# Editing a minibinder against an archaemetzincin family metalloprotease

The target is an archaemetzincin family Zn-dependent metalloprotease from Methanomicrobiales.

Target sequence: MGIVIYWDYRSVDGIQLPVQRIISAVLGFPVELILGDHFPLEGYHRIRRQYDGGRIISRISLFKRLHGIQDHFLLVIPDDIYADSSDFVFGLARDSIGSAVVSTARLENEYYGLPGDIHLIIERTAKEGAHELGHLLGLEHCSVPECIMYRPESLSELDRKERYFCPECRLQLPPIR

Starting binder, the first parent sequence: NEEEERERNNKEASELMKIMMKMLRDGGVDEDEMERLLDRLLRVLDRLFGVKEVPTPEEMKQRRKYIREYLEDQVAAEQ

Here is the predicted structure of the unmutated complex.
């Protein structure tokens, strides 16, 4: 069982390799990177101007089945997303089908009218990606604010997270390969 | 242009899936019609996902099975 990141080419350019490397280091597993074409999303909500995260994950499942992909699969897209009753989410995972998505839309300083910062977008994307992949590896949310598995309710809470799983979460992960 | 083509393919895939899901919901599936719809859907999905290789007959059989199972799962989740 492997781990694949599909990077939609519309997403932030120039950070794919640093993000992949950080996620692999944080997880302790090799992570394959696919530099992909525009991923065909579904579930756009016209009033919200967002995609339904659950509908995106179903589309990922369709993609995986069409190509016989068994690996844990993380899609990275630039489109804004929501889940359930939330105003937005940074990402979403469904461990039962090994599929997850991360949106860079609200991770970019430009979303907030601020100058771009390549180090911040790398850090934010890597931490959110590792969080979602942690779910696919069987972890639940953690109460330690600095842990990758802490559920951030804001960008500032995401920025507070460190690049590691706390000891308790680390013990629940599969052995390092 | 590419965006208009992608939108058309995405819409066609969605419509085909809705039709087949209705057939699965209603029961008494016409297997010949389902196979024709699955083949059509697979061609649209290949265009949508940029798949260029022509599948063998055995690969097509397996792909039809995978996509049908996907649709059955979607129907089950609605209920």
């Amino acid at each position: 069982m492997g781990i694949v990141i599909y990077w939609d080419y519309r997403s932030v350019d120039g950070i794919q390799l640093p993000v992949q490397r950080i996620i692999s280091a944080v997880l302790g597993f090799p992570v394959e990177l696919i530099l992909g074409d525009h991923f065909p999303l579904e579930g756009y909500h016209r009033i919200r101007r967002q995609y339904d995260g659950g509908r995106i994950i179903s589309r990922i499942s369709l993609f995986k089945r069409l190509h016989g992909i068994q690996d844990h699969f993380l899609l990275v897209i630039p489109d804004d997303i929501y889940a359930d009753s939330s105003d937005f989410v940074f990402g979403l995972a469904r461990d039962s089908i090994g599929s997850a998505v991360v949106s860079t839309a609200r991770l970019e300083n430009e979303y907030y009218g601020l100058p771009g910062d390549i180090h911040l977008i790398i850090e934010r994307t890597a931490k959110e990606g590792a969080h979602e992949l942690g779910h696919l590896l069987g972890l639940e949310h953690c109460s330690v604010p600095e842990c990758i598995m802490y559920r951030p309710e804001s960008l500032s809470e995401l920025d507070r997270k460190e690049r590691y799983f706390c000891p308790e979460c680390r013990l629940q992960l599969p052995p390092i390969r | 242009n590419e965006e208009e083509e992608r939108e058309r393919n995405n819409k066609e895939a969605s419509e085909l899936m809705k039709i087949m899901m209705k057939m699965l919901r209603d029961g008494g599936v016409d297997e010949d019609e389902m196979e024709r719809l699955l083949d059509r859907l697979l061609r649209v999905l290949d265009r949508l996902f940029g798949v260029k290789e022509v599948p063998t007959p055995e690969e097509m059989k397996q792909r039809r099975k995978y996509i049908r199972e996907y649709l059955e799962d979607q129907v089950a989740a609605e209920q």

Every structure and every effect on binding described here is a computed prediction, plausible perhaps, but never measured.

## The surface around the target's Pro40 and Arg59

What does Phe49Trp do? Phe49, in the binder's helix 2, rests against the target's Pro40, Arg59, Phe63, Leu66 and His67.

Result: The variant underperforms the parent sequence in silico. It has no reliable predicted placement on the target, so its new contacts are unknown. Tryptophan's double ring may be too bulky for such an enclosed spot.

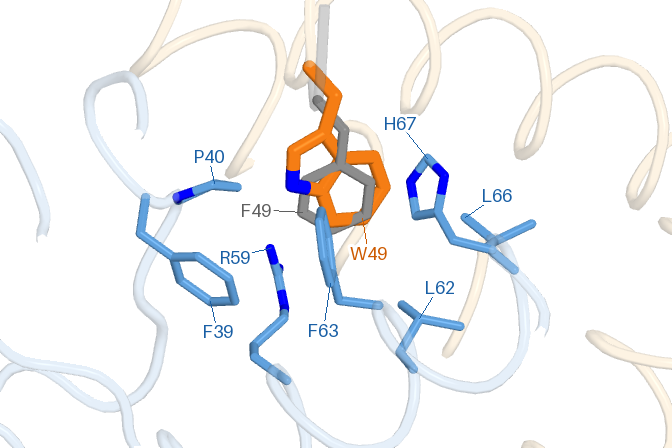
Phe49Trp, with the old side chain in gray, the new one in orange, and target residues including Pro40, Arg59, Phe63 and Leu66 in blue. Throughout, dashed lines are the polar contacts of just the one model drawn; the text follows the consensus of the predictions, so the two can differ.

How does Asn10Asp fare? From the binder's helix 1, Asn10 hydrogen-bonds to the target's Arg59 and to the backbone of its Leu41.

Result: In silico, it underperforms, and the binder's position becomes uncertain. Aspartate has nearly the same shape as asparagine but lacks its hydrogen-bond donor, which the target's backbone may need.

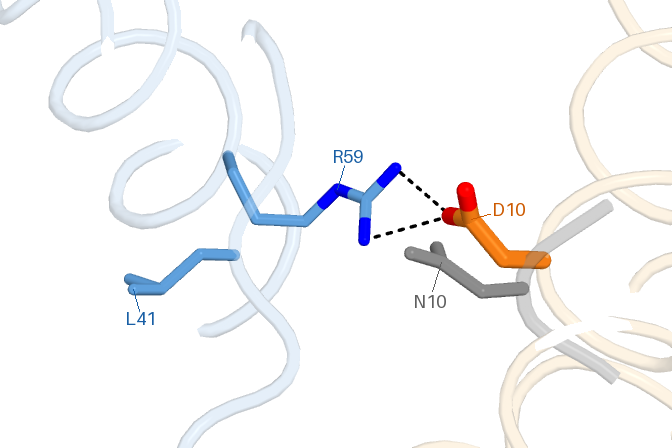
Asn10Asp beside the target's Leu41 and Arg59.

## Along the target's helix, from Ser58 to His67

What happens with Tyr70Ser? Tyr70, in the binder's helix 3, lies against the target's Ser61, Leu62 and Arg65 and hydrogen-bonds to the backbone of its Ser58.

Result: This variant underperforms in silico, without a dependable model of the complex. Serine keeps a hydroxyl group, but is probably too small to cover the surface that the ring occupies.

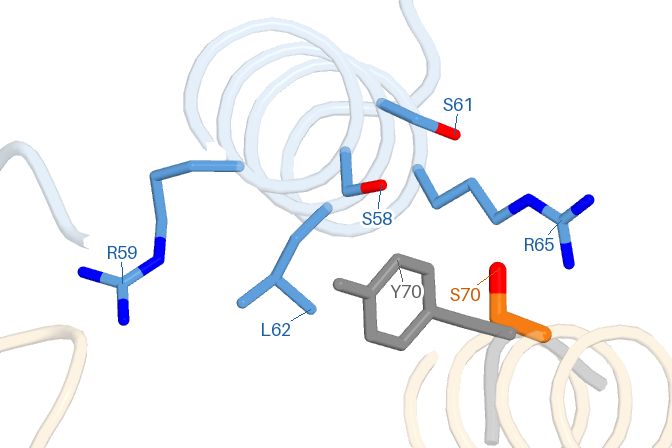
Tyr70Ser, overlaid on the parent sequence's pose, with the target's Ser58, Ser61, Leu62 and Arg65.

What about Val51Gln + Arg63Met? The binder's Val51, in a loop, only grazes the target's His67, and its Arg63, in helix 3, just brushes the target's Leu66.

Result: The pair underperforms the parent sequence in silico, and no clear docking arrangement emerges. Such faint original contacts do not explain the loss, and neither edit can be singled out.

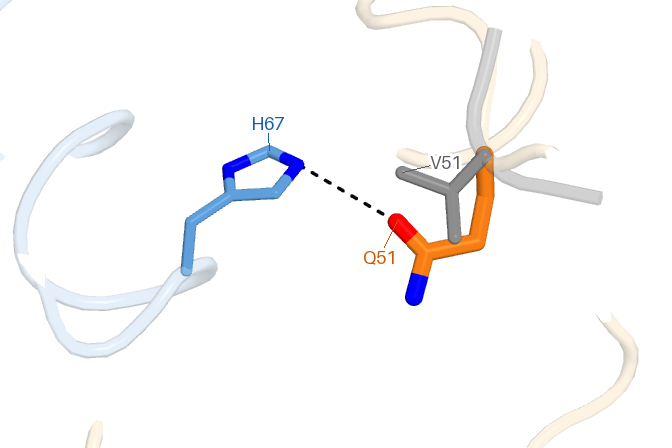
Val51Gln next to the target's His67.

Where does Asp73Trp lead? Asp73, in the binder's helix 3, forms a salt bridge with the target's Arg65.

Result: Tryptophan underperforms aspartate in silico, leaving the interface unresolved. A neutral ring cannot supply the negative charge that pairs with arginine, which is a likely reason.

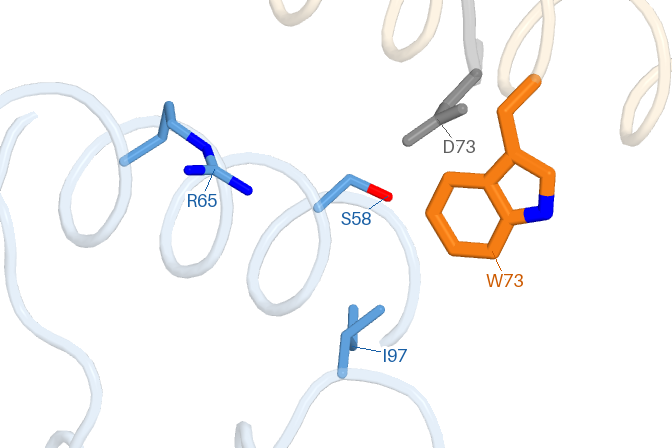
Asp73Trp with the target's Ser58, Arg65 and Ile97.

## Hydrogen bonds to the target's Leu41, Arg59 and Arg65

What is the effect of Asn10Gln? The edit lengthens the binder side chain that links the target's Leu41 backbone and Arg59, while keeping its amide.

Result: It underperforms in silico, and the prediction cannot settle where the binder sits. The extra carbon may stop the amide from meeting both partners at once.

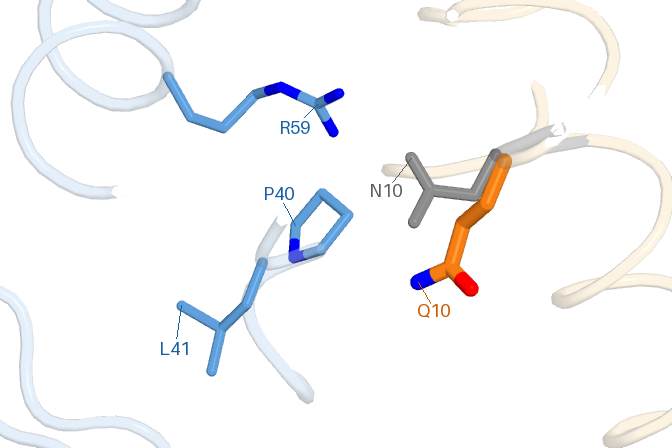
Asn10Gln, superimposed on the parent sequence's pose, near the target's Pro40, Leu41 and Arg59.

How does Glu69Lys compare? Glu69, in the binder's helix 3, uses its backbone to hydrogen-bond to the target's Arg65.

Result: The charge reversal underperforms in silico and yields no trustworthy set of contacts. Lysine has the same backbone atoms to offer, so the trouble may be its positive side chain near a positive arginine.

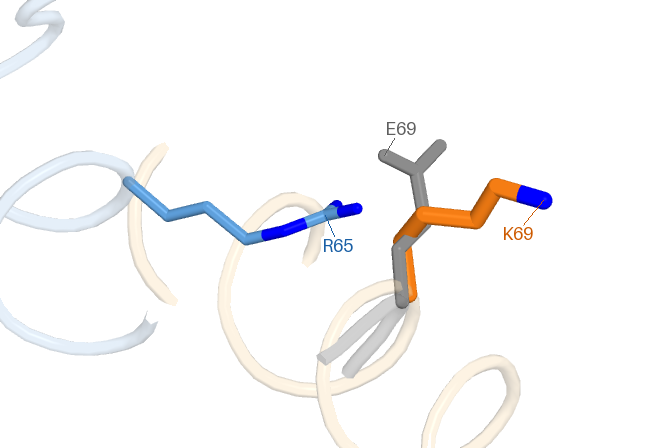
Glu69Lys alongside the target's Arg65.

## Packing around the target's Pro40 and Leu62

What comes of Arg6Tyr + Phe49Tyr? Arg6, in the binder's helix 1, leans on the target's His38 and hydrogen-bonds to it. The binder's Phe49 sits between the target's Pro40 and the helix carrying Phe63.

Result: Together the edits underperform in silico, with the bound arrangement in doubt. A hydroxyl at position 49 could be awkward to bury, or the arginine could be missed, but this variant cannot separate the two.

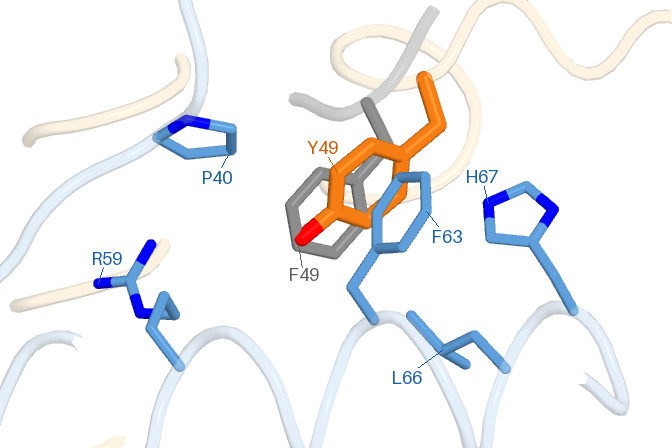
Phe49Tyr among the target's Pro40, Arg59, Phe63, Leu66 and His67.

What does Tyr70Asp change? It puts a short acidic side chain where the binder's ring covers the target's Ser61, Leu62 and Arg65.

Result: The variant underperforms in silico and cannot be placed with any assurance. Any attraction to the target's Arg65 apparently fails to make up for the lost ring, and a charge is a poor match for its nonpolar Leu62.

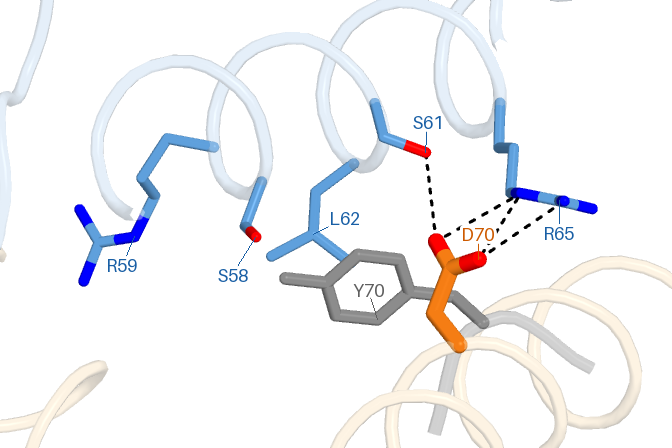
Tyr70Asp facing the target's Ser58, Ser61, Leu62 and Arg65.

How does Phe49Met do? A flexible nonpolar chain replaces the binder ring that touches the target's Pro40, Arg59, Phe63, Leu66 and His67.

Result: Methionine underperforms phenylalanine in silico, and the complex is poorly defined. Being hydrophobic seems insufficient here. The flat, rigid shape of the phenyl ring probably matters too.

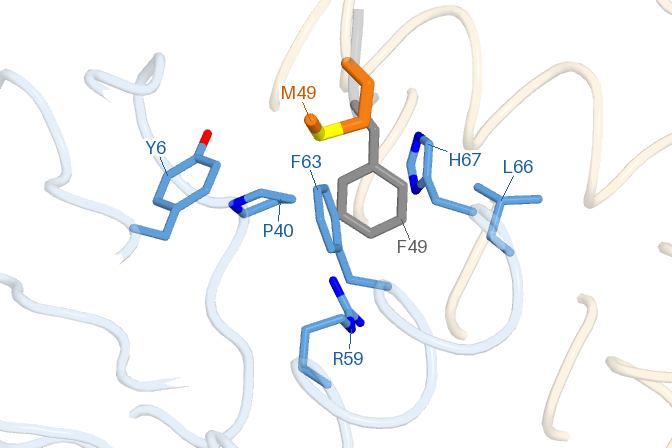
Phe49Met, laid over the parent sequence's pose, with target residues including Pro40, Arg59, Phe63 and Leu66.

What follows from Phe49Thr + Tyr70Phe? The first edit shrinks the binder side chain beside the target's Pro40 and Phe63. The second keeps a ring at the position facing the target's Leu62, but removes the hydroxyl available to its Ser58 backbone.

Result: In silico, the combination underperforms, and its contacts are too uncertain to read. Losing the ring at position 49 is a plausible cause, although neither edit is tested alone.

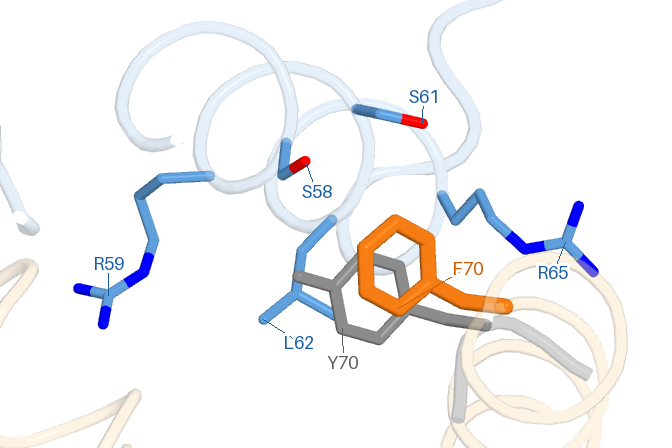
Tyr70Phe with the target's Ser58, Ser61, Leu62 and Arg65.

And Leu48Lys? Leu48, in the binder's helix 2, presses against the target's Pro40.

Result: Lysine underperforms in silico, with no convincing fit to the target. Proline's nonpolar ring probably suits leucine better than a long, charged neighbor. The starting binder remains the parent sequence.

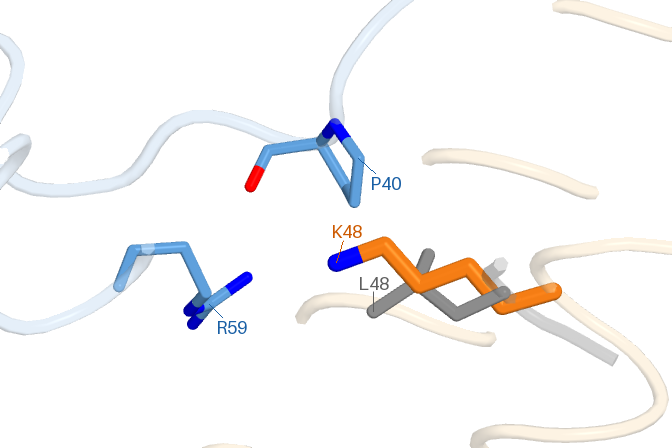
Leu48Lys, aligned onto the parent sequence's pose, beside the target's Pro40 and Arg59.

What happens with Tyr70Trp? A larger ring system replaces the binder tyrosine that bonds to the target's Ser58 backbone and lies across its Ser61, Leu62 and Arg65.

Result: The variant outperforms the parent sequence in silico by a wide margin and takes its place. Trp70 hydrogen-bonds to the target's Ser61 instead of Ser58, while staying against Leu62 and Arg65. Elsewhere in the binder, Tyr66 gains a backbone hydrogen bond to the target's Arg65, and Met17 loses touch with the target's Leu62. The indole likely suits this spot because it combines a broad packing face with an NH donor.

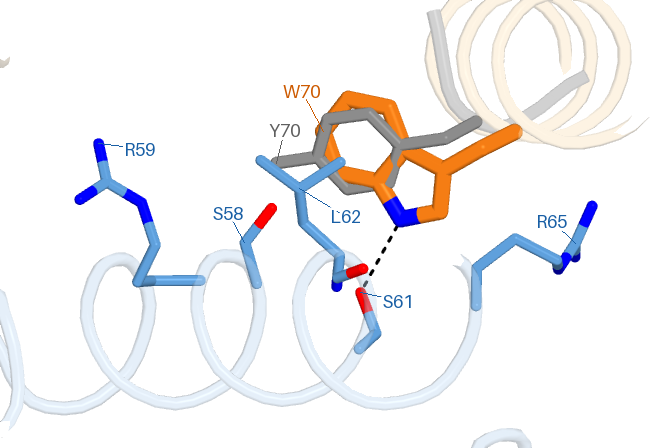
Tyr70Trp amid the target's Ser58, Arg59, Ser61, Leu62 and Arg65.

## The target's loop at His38 and Leu41

With Trp70 in place, how does Arg6Asn + Asn10Gln fare? The binder's Arg6 rests on and hydrogen-bonds to the target's His38, while its Asn10 bonds to the target's Leu41 backbone and Arg59.

Result: This pair underperforms heavily in silico and is not kept. Asn6 finds no lasting partner, and Gln10 holds the bond to the target's Leu41 but loses Arg59. The binder's Phe49 also loses its packing against the target's His67, as does its Tyr66 against the target's Arg65. A looser hold by helix 1 may shift the wider interface, though each edit's share is unknown.

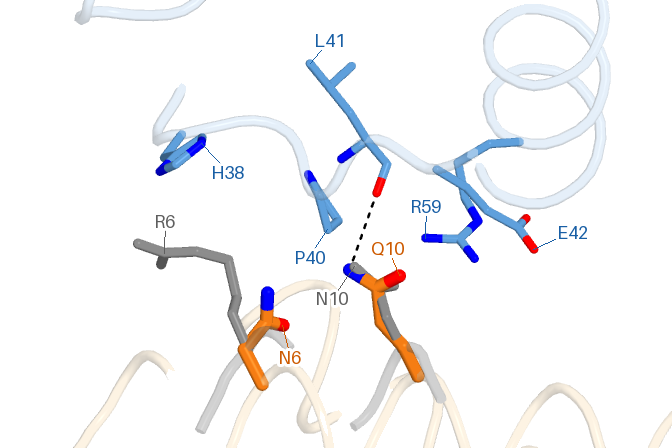
Arg6Asn + Asn10Gln with the target's His38, Pro40, Leu41, Glu42 and Arg59.

## Around the target's Arg65 and Leu66

What does Tyr66Asn do? Tyr66, in the binder's helix 3, lies against the target's Arg65 and hydrogen-bonds to it through its own backbone.

Result: Asparagine outperforms tyrosine in silico, and the edit joins Tyr70Trp in the parent sequence. Asn66 preserves both kinds of contact, and the binder's Glu69 now forms a salt bridge with the target's Arg65. The smaller side chain may leave room for those charges to meet.

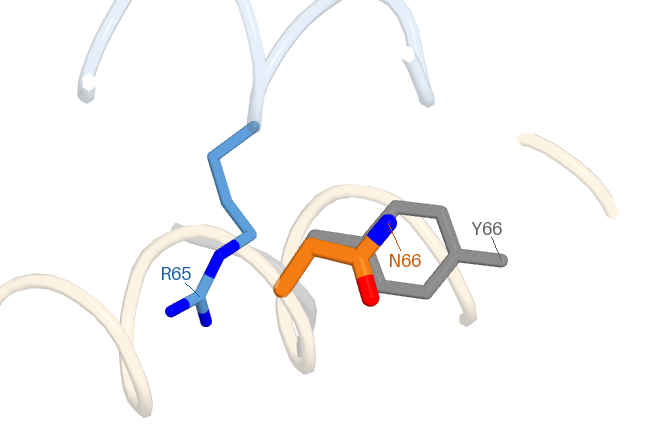
Tyr66Asn next to the target's Arg65.

What is the effect of Glu69Trp? It puts an aromatic side chain in place of the binder glutamate now paired with the target's Arg65.

Result: The variant underperforms in silico, so Glu69 stays. Trp69 makes only glancing contact with the target's Arg65, and the salt bridge is gone. Taken with Glu69Lys, this suggests that the position favors a negative charge.

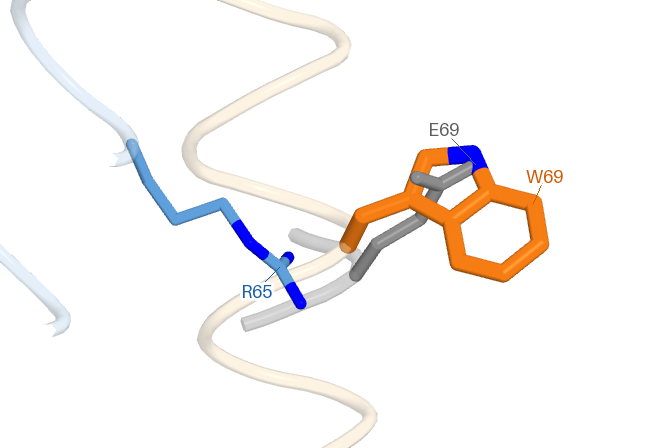
Glu69Trp beside the target's Arg65.

How does Leu42Val + Asp46Met compare? Both original residues sit in the binder's helix 2 and scarcely reach the target's Leu66.

Result: The pair outperforms the parent sequence in silico, and both edits are carried forward. Val42 remains at the fringe, but Met46 settles against the target's Leu66. The binder's Leu45 also gains contact with that leucine, and its Met17 and Phe49 now meet the target's Leu62. Replacing a charge with a nonpolar chain plausibly extends the hydrophobic patch, but no variant separates the contributions of the two edits.

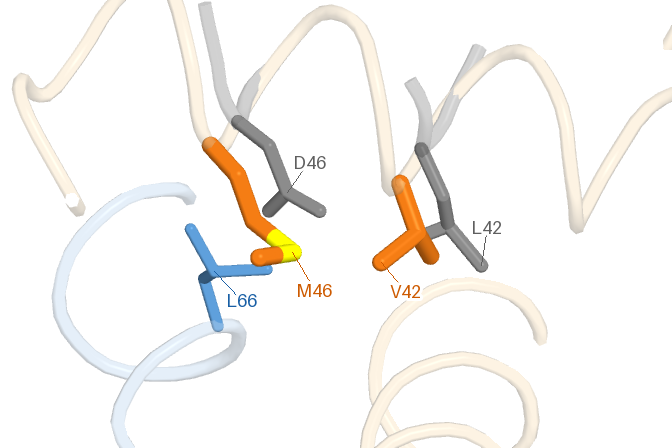
Leu42Val + Asp46Met with the target's Leu66.

## The whole interface

The best design overall carries Leu42Val + Asp46Met + Tyr66Asn + Tyr70Trp. It far outperforms the starting binder in silico, and its interface is predicted with confidence.

Final sequence: NEEEERERNNKEASELMKIMMKMLRDGGVDEDEMERLLDRLVRVLMRLFGVKEVPTPEEMKQRRKNIREWLEDQVAAEQ

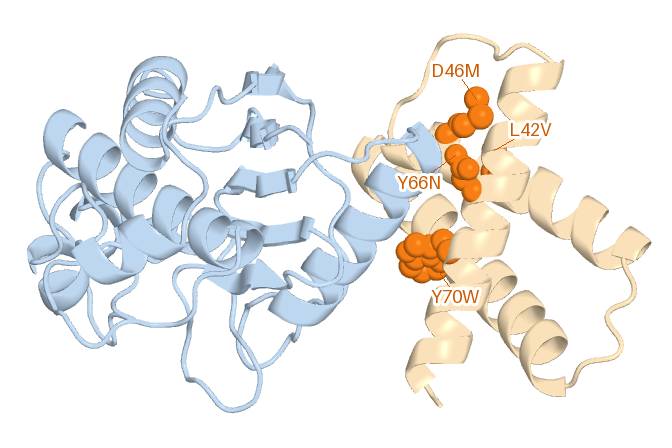
The whole final complex, with the target in pale blue, the binder in pale orange and the side chains that differ from the start as orange spheres.

The predictions favor a binder that covers the target's Pro40, Leu62, Phe63 and Leu66 with nonpolar side chains. The binder's central aromatic positions have different preferences: phenylalanine does best among the residues tried at 49, while tryptophan, which can also hydrogen-bond to the target's Ser61, does best at 70. The binder's Met17, Leu45, Met46, Leu48 and Ile67 fill out the modelled patch.

Around that patch, the predictions favor well-matched polar partners. The target's Arg65 is best served by acidic residues at binder positions 69 and 73, with asparagine preferred over tyrosine at 66. On the binder's helix 1, Asn10 appears to have the length and chemistry to join the target's Leu41 backbone and Arg59. The binder's Arg6 stays against the target's His38, although its role is never tested alone.

For predicted binding, the binder edits to avoid are tryptophan or methionine at 49, small polar residues at 70, lysine at 48, aspartate or glutamine at 10, and those that remove the negative charge at 69 or 73.